# Minibinder variants against an Actinoplanes DUF5130 domain-containing protein

The target is a DUF5130 domain-containing protein from Actinoplanes.

Target sequence: MTSGEAVVTDRESPFTTRQLLRLDEALRLADQATGLTFSIYLGELAEPIRESAEKLHSEIVDPHRAVLLAVSPSQRRLEIVTGDEARKRITDRDAKLAAFGMAGSFSGGDLIGGLMIGLDQLASHAGRS

Starting binder sequence: SEGDPFGFAYRQAYRLADAARRSGALGPELRRFERRLERVDRRLLDAEDVDYEEAEEIAREYRRIRDALRAALRR

Structure prediction before any mutation:
Amino acid sequence: MTSGEAVVTDRESPFTTRQLLRLDEALRLADQATGLTFSIYLGELAEPIRESAEKLHSEIVDPHRAVLLAVSPSQRRLEIVTGDEARKRITDRDAKLAAFGMAGSFSGGDLIGGLMIGLDQLASHAGRS
Amino acid sequence: SEGDPFGFAYRQAYRLADAARRSGALGPELRRFERRLERVDRRLLDAEDVDYEEAEEIAREYRRIRDALRAALRR
């Protein structure tokens, strides 16, 4: 993530200002609870999307403790990328369950709800710092 | 909506299978349900990317197993 903000978009956000404020608060609470850094990217991802998400993740400040949710509503795809310290707290299985859970909510048209629950699940799996 | 219908389906299916294992209610038949769960788990874990449509399909599989377990335990 190049801007330093917790929520980054490649174009205009699909969220209202109120929804963005809710996401920002949820991300700050997850950071506080876990000692990790949670960030969201909303936008298109060049194929292969896993590699593109990993590149975005590598640009986050302190990437070894960073958890990136890279979501592309237009491509109907997402990835969760964890740094090596974050991966000790959130297993690949836990990340996959959260990702598929979010994808299910996104498929039903609930982008903000899916993100909120996915963040809560990831933070819960990470536990307290 | 429920917020996380995929996760809900996943957890319900496993909760019922675990209860059946603890009680012994289904005897050897439980292994068929456990094999179905393992197959769906492998599909989930082996997915290269997370695709919205595949997530719905996987959730549907967990719900089918949950419903079949519920029906079997009612007898």

All structures are predicted, and every binding outcome is computed from their interfaces rather than measured.

## 1. E54R

Binder mutation E54R is a predicted improvement on the reference, meaning the best design so far (here the starting binder). In binder helix 3, E54 only grazes target F100, whereas R54 rests against it. The long arginine side chain probably covers the aromatic ring better than glutamate does. Binder D49 loses a contact with target I49, but E54R is carried forward.

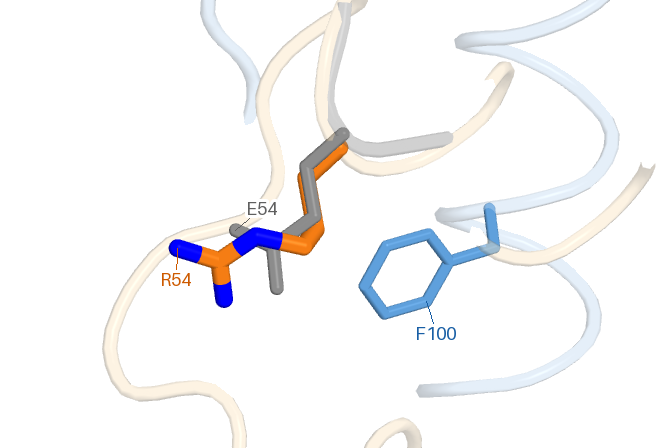
E54R beside target F100, with the old side chain in gray, the new one in orange and target residues in blue. Here and below, any dashes link polar atoms that lie close in one sampled model; the discussion ignores those that don't recur across predictions.

## 2. D51S

D51S, in the binder loop before helix 3, is predicted to favor binding. Both aspartate and serine make only marginal contact with target R76, R77 and A103, but nearby binder E53 gains a salt bridge to target R76. The benefit may therefore be indirect, with the smaller, neutral residue letting E53 settle against the arginine. D51S joins E54R in the reference.

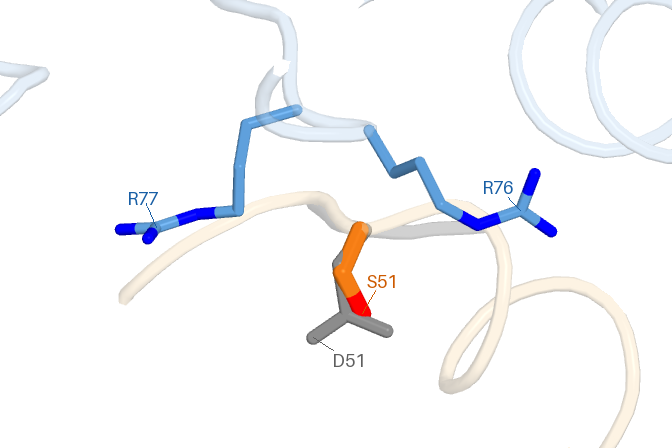
D51S with target R76 and R77.

## 3. V50A

The V50A variant is predicted to bind less tightly than the reference. Binder loop residue V50 lies against target L78, A99 and F100, and its backbone hydrogen-bonds to that of L78, in a target strand. Alanine keeps the side-chain neighbors but loses the hydrogen bond. The branched valine likely fills this hydrophobic site better and holds the loop in position to pair with the strand. V50 is retained.

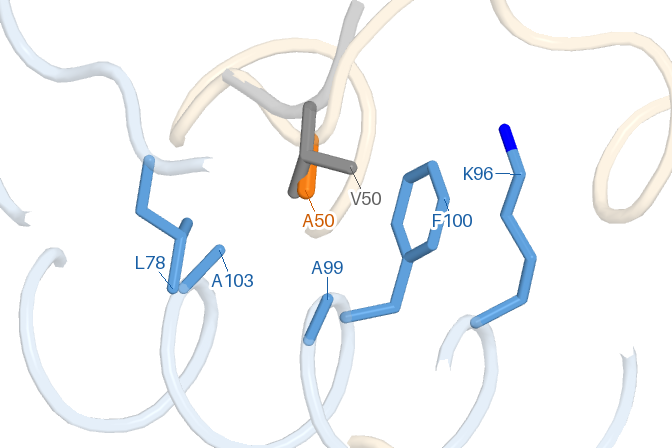
V50A with target L78, K96, A99, F100 and A103.

## 4. L45M

For L45M, the prediction is that binding stays about the same. In binder helix 2, L45 leans on target R93, and methionine also reaches target K96. These long, flexible target side chains probably offer a forgiving surface where extra reach adds little. The mutation is not adopted.

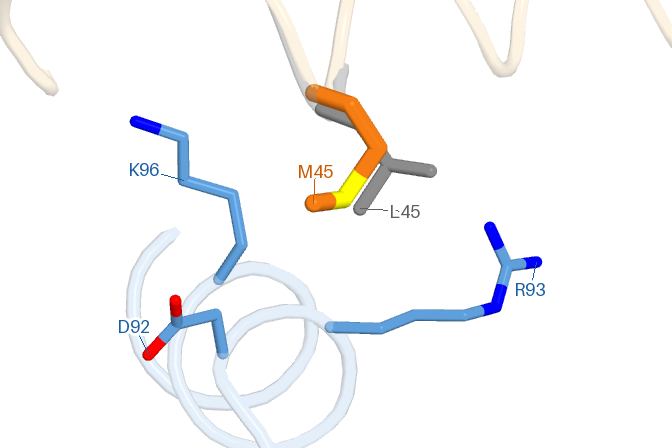
L45M with target D92, R93 and K96.

## 5. F6Y

Applied to the reference, F6Y is predicted to disfavor binding. F6, in binder helix 1, lies against target F100 and G101, where the absence of a glycine side chain lets a ring approach the helix closely. Y6 leaves this site and only brushes target G104, while binder F8 moves onto target G101, M102 and I117.

Binder G3 loses its backbone hydrogen bond to target S105, and binder D4 loses both its contact with target I117 and its hydrogen bond to target Q121. The added hydroxyl appears to fit poorly and to displace the binder's N-terminal segment. F6 is retained.

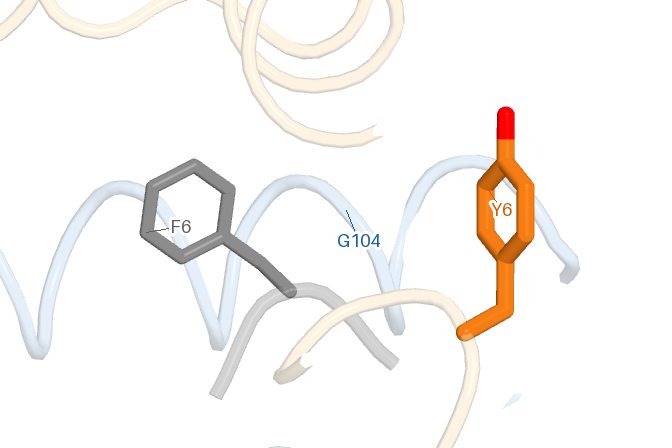
F6Y near target G104, with the old binder superimposed on the new pose.

## 6. F6I/E56S

F6I/E56S is a large predicted regression from the reference. Binder I6 keeps contact with target F100 but not G101, and binder D4 separates from target I117. In binder helix 3, S56 preserves the hydrogen bond to target S107 but lacks the additional packing that E56 provides. Both smaller side chains cover less of the target, which may explain the drop, although their contributions cannot be separated. Neither is kept.

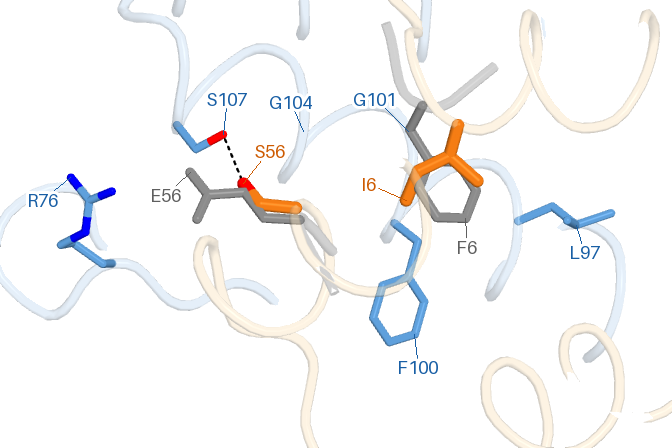
F6I/E56S with target R76, L97, F100, G101, G104 and S107.

## 7. D41H/E48Q

Together, D41H and E48Q have a neutral predicted influence on binding. Histidine in binder helix 2 reduces the salt bridge between D41 and target R93 to a glancing contact. Binder loop position 48 stays at the fringe of target E79 with either side chain.

Binder Y10 also loses its hydrogen bond to target R93, and binder L44 loses contact with target K96, while the backbone of binder L45 gains a hydrogen bond to K96. The polar links to R93 thus seem dispensable, unless the other changes compensate. The reference is unchanged.

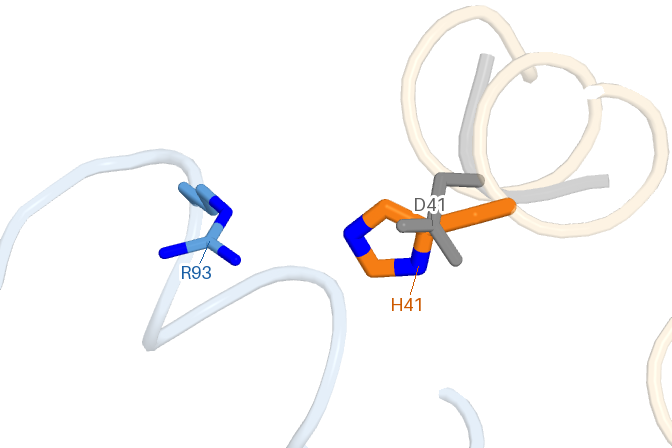
D41H beside target R93.

## 8. Y52E

The modelled complex with the Y52E variant is weaker than that with the reference. Y52, in binder helix 3, forms a backbone hydrogen bond with target R76 and nestles among target R76, A103, F106 and S107. Glutamate keeps these contacts and adds a salt bridge to R76, but binder E53 loses its own. The charge pair is effectively relocated, and a carboxylate is probably a poor substitute for a broad ring on this partly hydrophobic surface. Y52 is retained.

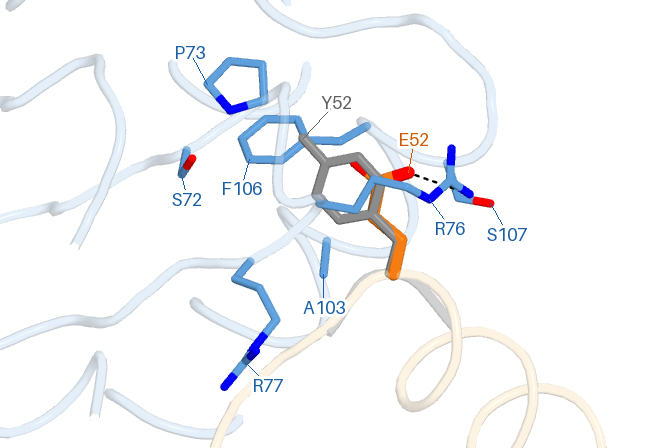
Y52E with target S72, P73, R76, R77, A103, F106 and S107.

## 9. L45W

With L45W, predicted binding is essentially unchanged. Tryptophan extends the binder's contact from target R93 to K96 and L97, and its backbone hydrogen-bonds to K96. Meanwhile, binder Y10 loses its hydrogen bond to target R93, binder L44 releases target K96, and binder D4 releases target I117. The site accommodates bulk, but the gains and losses appear to cancel. L45 is retained.

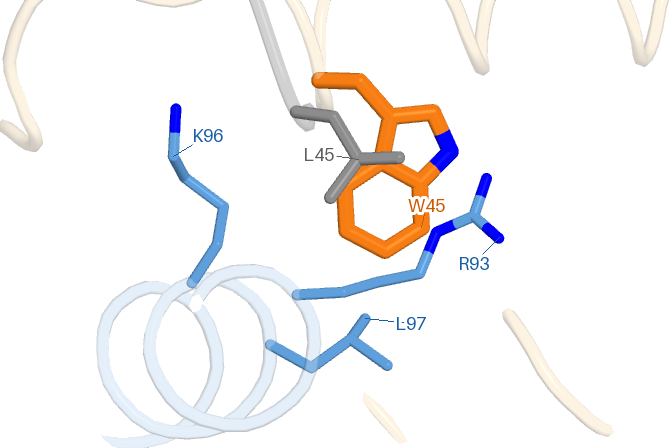
L45W with target R93, K96 and L97.

## 10. D4V

On the reference background, D4V is predicted to disfavor binding strongly. D4, in the binder's N-terminal loop, touches target I117 and hydrogen-bonds to target Q121. Valine cannot form that side-chain bond and makes no persistent contact with the target. Binder G3 also loses its hydrogen bond to target S105, although binder F6 gains contact with target L97. The aspartate likely anchors the whole loop, and it is retained.

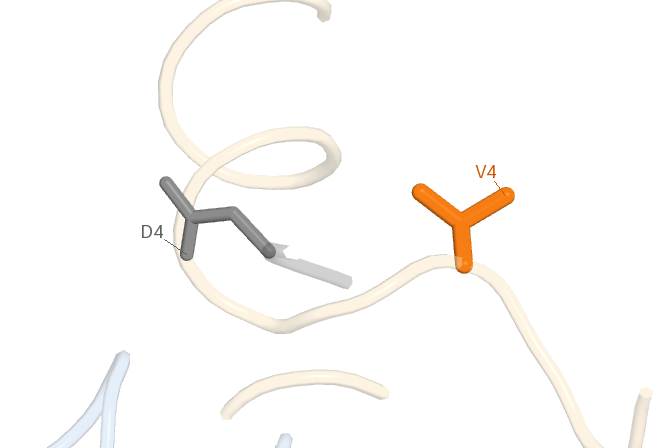
D4V, with the old binder superimposed on the new pose and no target residue near enough to draw.

## 11. Y10R/L44M

Y10R/L44M is a predicted improvement on the reference. In binder helix 1, Y10 hydrogen-bonds to target R93 and lies against target L97, whereas R10 merely skims L97. In binder helix 2, M44 keeps the contacts of L44 with target L97 and F100 but drops that with K96.

These losses do not explain the gain. Flexible methionine might fit the hydrophobic patch better, but neither mutation is tested alone. Both are carried forward, alongside D51S and E54R.

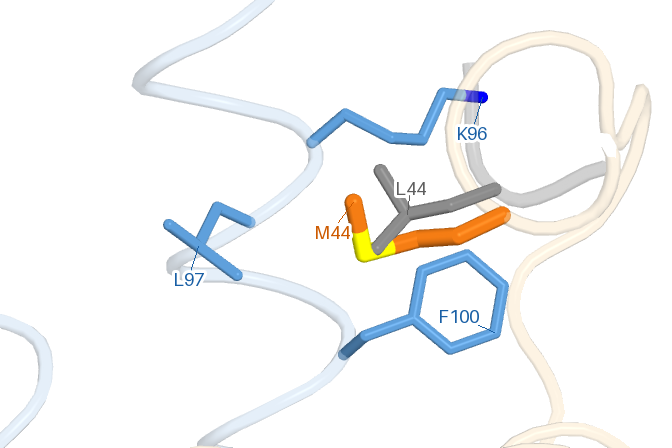
L44M with target K96, L97 and F100.

## 12. F6Y/L45F

Within the binder's interface, F6Y/L45F is predicted to disfavor binding markedly. Binder Y6 moves from target F100 and G101 to G104, and binder G3 loses its hydrogen bond to target S105. Binder F45 adds target L97 to the existing contacts with R93 and K96, and binder R10 also settles against L97. F6Y is the likelier cause, given its result in variant 5 and the tolerance of position 45 for other large residues. Neither mutation is kept.

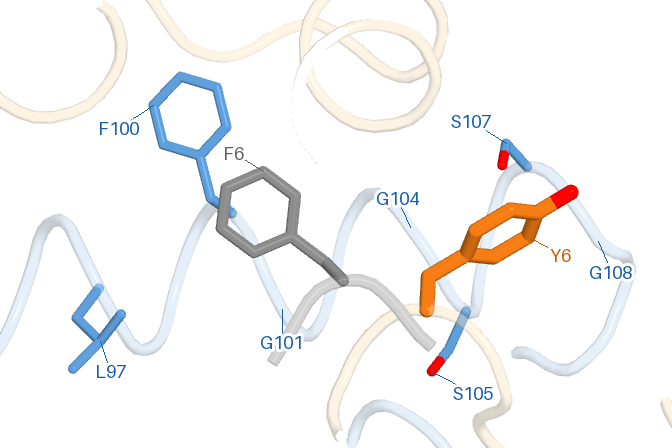
F6Y with target L97, F100, G101, G104, S105, S107 and G108.

## 13. F6Y/A47S

The F6Y/A47S variant is predicted to bind much less tightly than the reference. In the binder loop after helix 2, S47 preserves the backbone hydrogen bond to target K96 and the contact with target F100 that alanine makes. Binder Y6, however, leaves F100 and only grazes target G101 and G104. The hydrogen bonds from binder G3 and D4 to target S105 and Q121 disappear, while binder R10 gains contact with target L97. The pattern again points to tyrosine, although a cost from serine is not excluded. Both mutations are discarded.

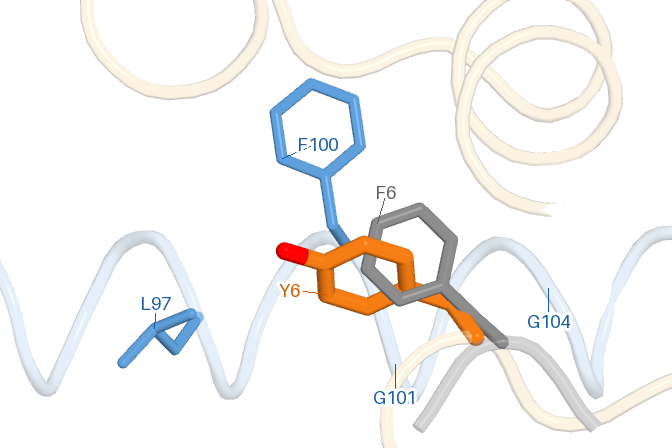
F6Y with target L97, F100, G101 and G104.

## 14. Y52H

For Y52H, the prediction is weaker binding. Histidine keeps the binder's backbone hydrogen bond with target R76 and its contacts with target R76, A103, F106 and S107, so the contact pattern does not account for the decline. As with glutamate, a smaller and more polar side chain may cover this surface less well than tyrosine. Y52 is retained.

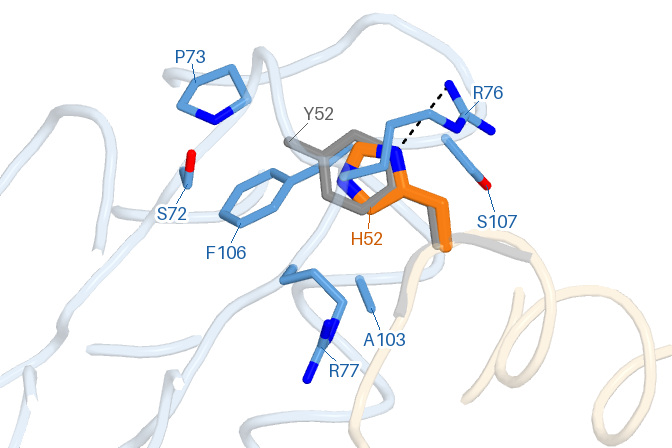
Y52H with target S72, P73, R76, R77, A103, F106 and S107.

## 15. E48A

Applied to the reference, E48A is predicted to be binding-neutral. Binder E48 has only slight contact with target E79, and alanine remains peripheral to target E79 and K96. Removing a negative charge near E79 brings no evident benefit, probably because this loop position contributes little to the interface. The mutation is not adopted.

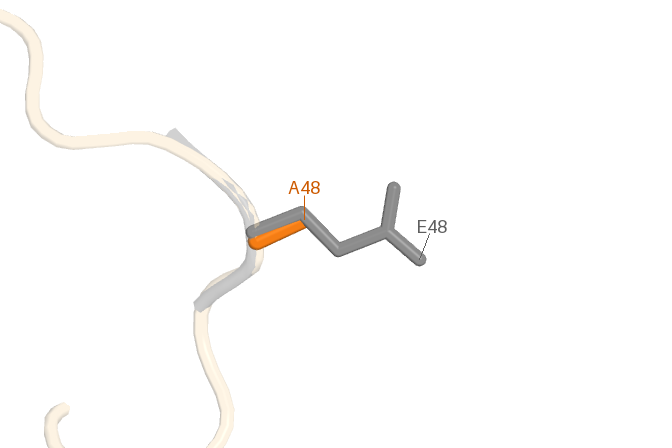
E48A, with no target residue near enough to draw.

## 16. A55K

A55K is a large predicted regression from the reference. A55, in binder helix 3, sits against target F100 and A103. The lysine variant yields no reliable binding pose, so its contacts cannot be assigned. A long, charged side chain probably cannot fit where the binder and target helices approach so closely. A55 is retained.

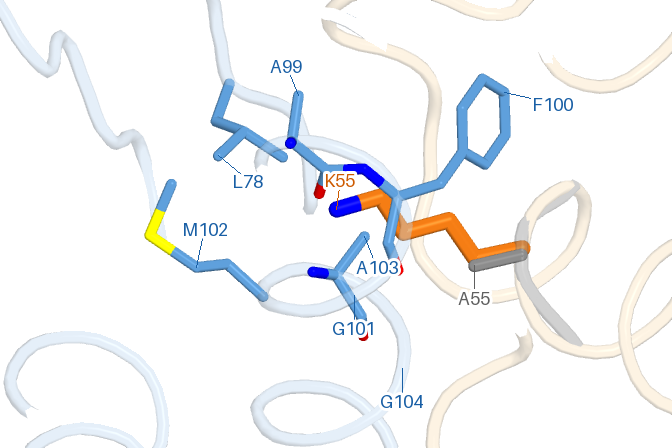
A55K superimposed on the earlier design's pose, with target L78, A99, F100, G101, M102, A103 and G104.

## 17. R10Y/R54V

The paired binder mutations R10Y/R54V are predicted to disfavor binding. Binder Y10 recovers its hydrogen bond to target R93 and its contact with target L97, and binder D41 forms a salt bridge to R93. Binder V54 still touches target F100, but binder E53 loses its packing against target R76.

Restoring the polar links to R93 is therefore not enough to produce a predicted gain. Valine may cover F100 less well than arginine, but either mutation could be responsible. Both arginines are retained.

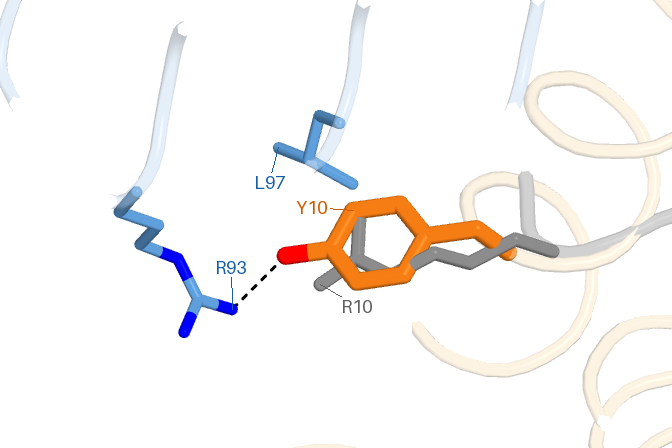
R10Y with target R93 and L97.

## 18. F6Y

With F6Y alone on the current reference, the modelled complex is much weaker. Binder Y6 again trades target F100 and G101 for G104, while binder R10 gains contact with target L97. This time the N-terminal hydrogen bonds survive, which suggests that leaving the F100 and G101 surface is costly in itself. F6Y could thus account for the large declines in variants 12 and 13 without its partners. F6 is retained.

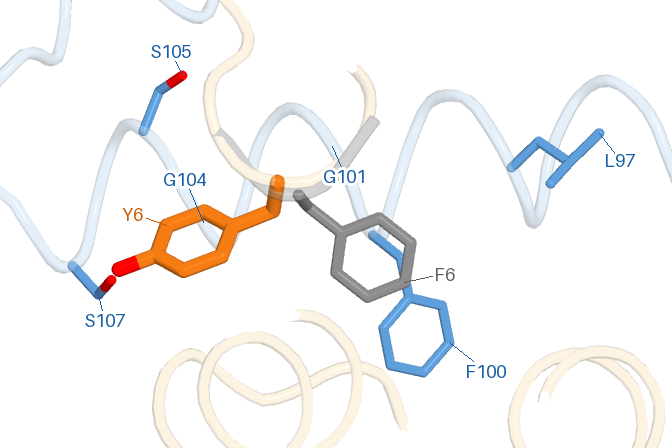
F6Y with target L97, F100, G101, G104, S105 and S107.

## 19. A55G

The A55G variant is predicted to bind the target more weakly. Without the alanine methyl group, binder position 55 loses target A103 and only grazes target F100. Binder R10 gains contact with target L97, and binder D41 forms a salt bridge to target R93, but these do not compensate. Glycine likely leaves a gap and may also destabilize helix 3. Together with A55K, this suggests a site sized for a small side chain, and A55 is retained.

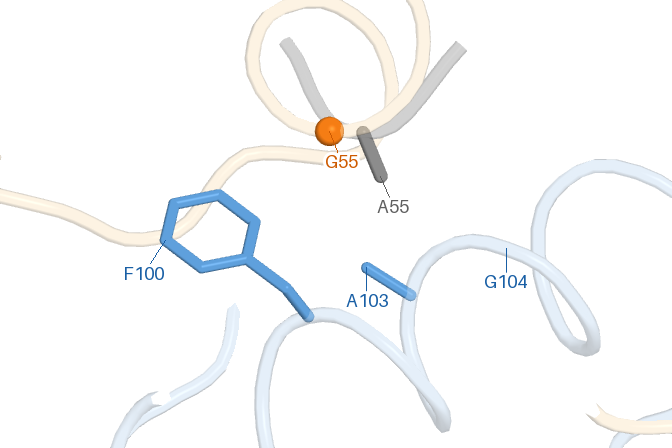
A55G with target F100, A103 and G104.

## Best design and target preferences

The best design is variant 11, which carries Y10R/L44M/D51S/E54R. It is predicted to bind far better than the starting binder, and its interface is modelled with confidence.

Final binder sequence: SEGDPFGFARRQAYRLADAARRSGALGPELRRFERRLERVDRRMLDAEDVSYERAEEIAREYRRIRDALRAALRR

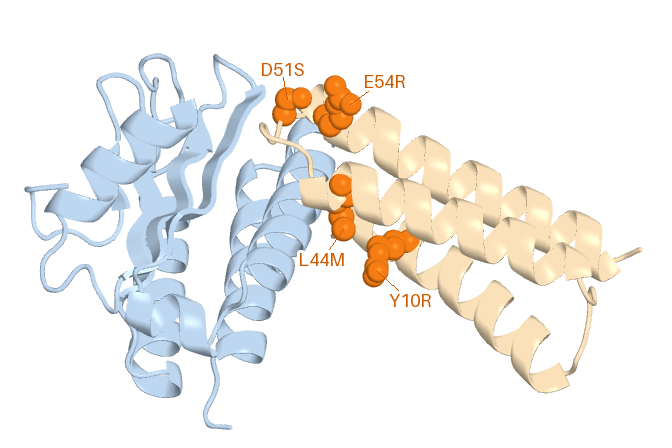
The whole final complex, with the target in pale blue, the binder in pale orange and side chains that differ from the start as orange spheres.

The predictions favor close packing around target F100, which is surrounded by binder F6, M44, A47, V50, R54, A55 and I58. They prefer phenylalanine to tyrosine at position 6, alanine to lysine or glycine at 55, and arginine to glutamate at 54. R10 and M44 are supported only as a pair.

Along the target strand, the predictions favor binder V50 and Y52, which form backbone hydrogen bonds to target L78 and R76 while their side chains cover the adjoining hydrophobic surface. Serine is preferred to aspartate at binder position 51, possibly because it helps binder E53 pair with target R76. At the binder's N-terminus, the favored arrangement keeps D4 bonded to target Q121 and G3 to target S105.

Binder positions 45 and 48 appear tolerant, and added contacts with target R93 or K96 bring no consistent benefit. The predictions argue against a hydroxyl on the ring at binder position 6, valine at 4, trimming the side chain at 50, smaller polar residues at 52, and either crowding or emptying position 55.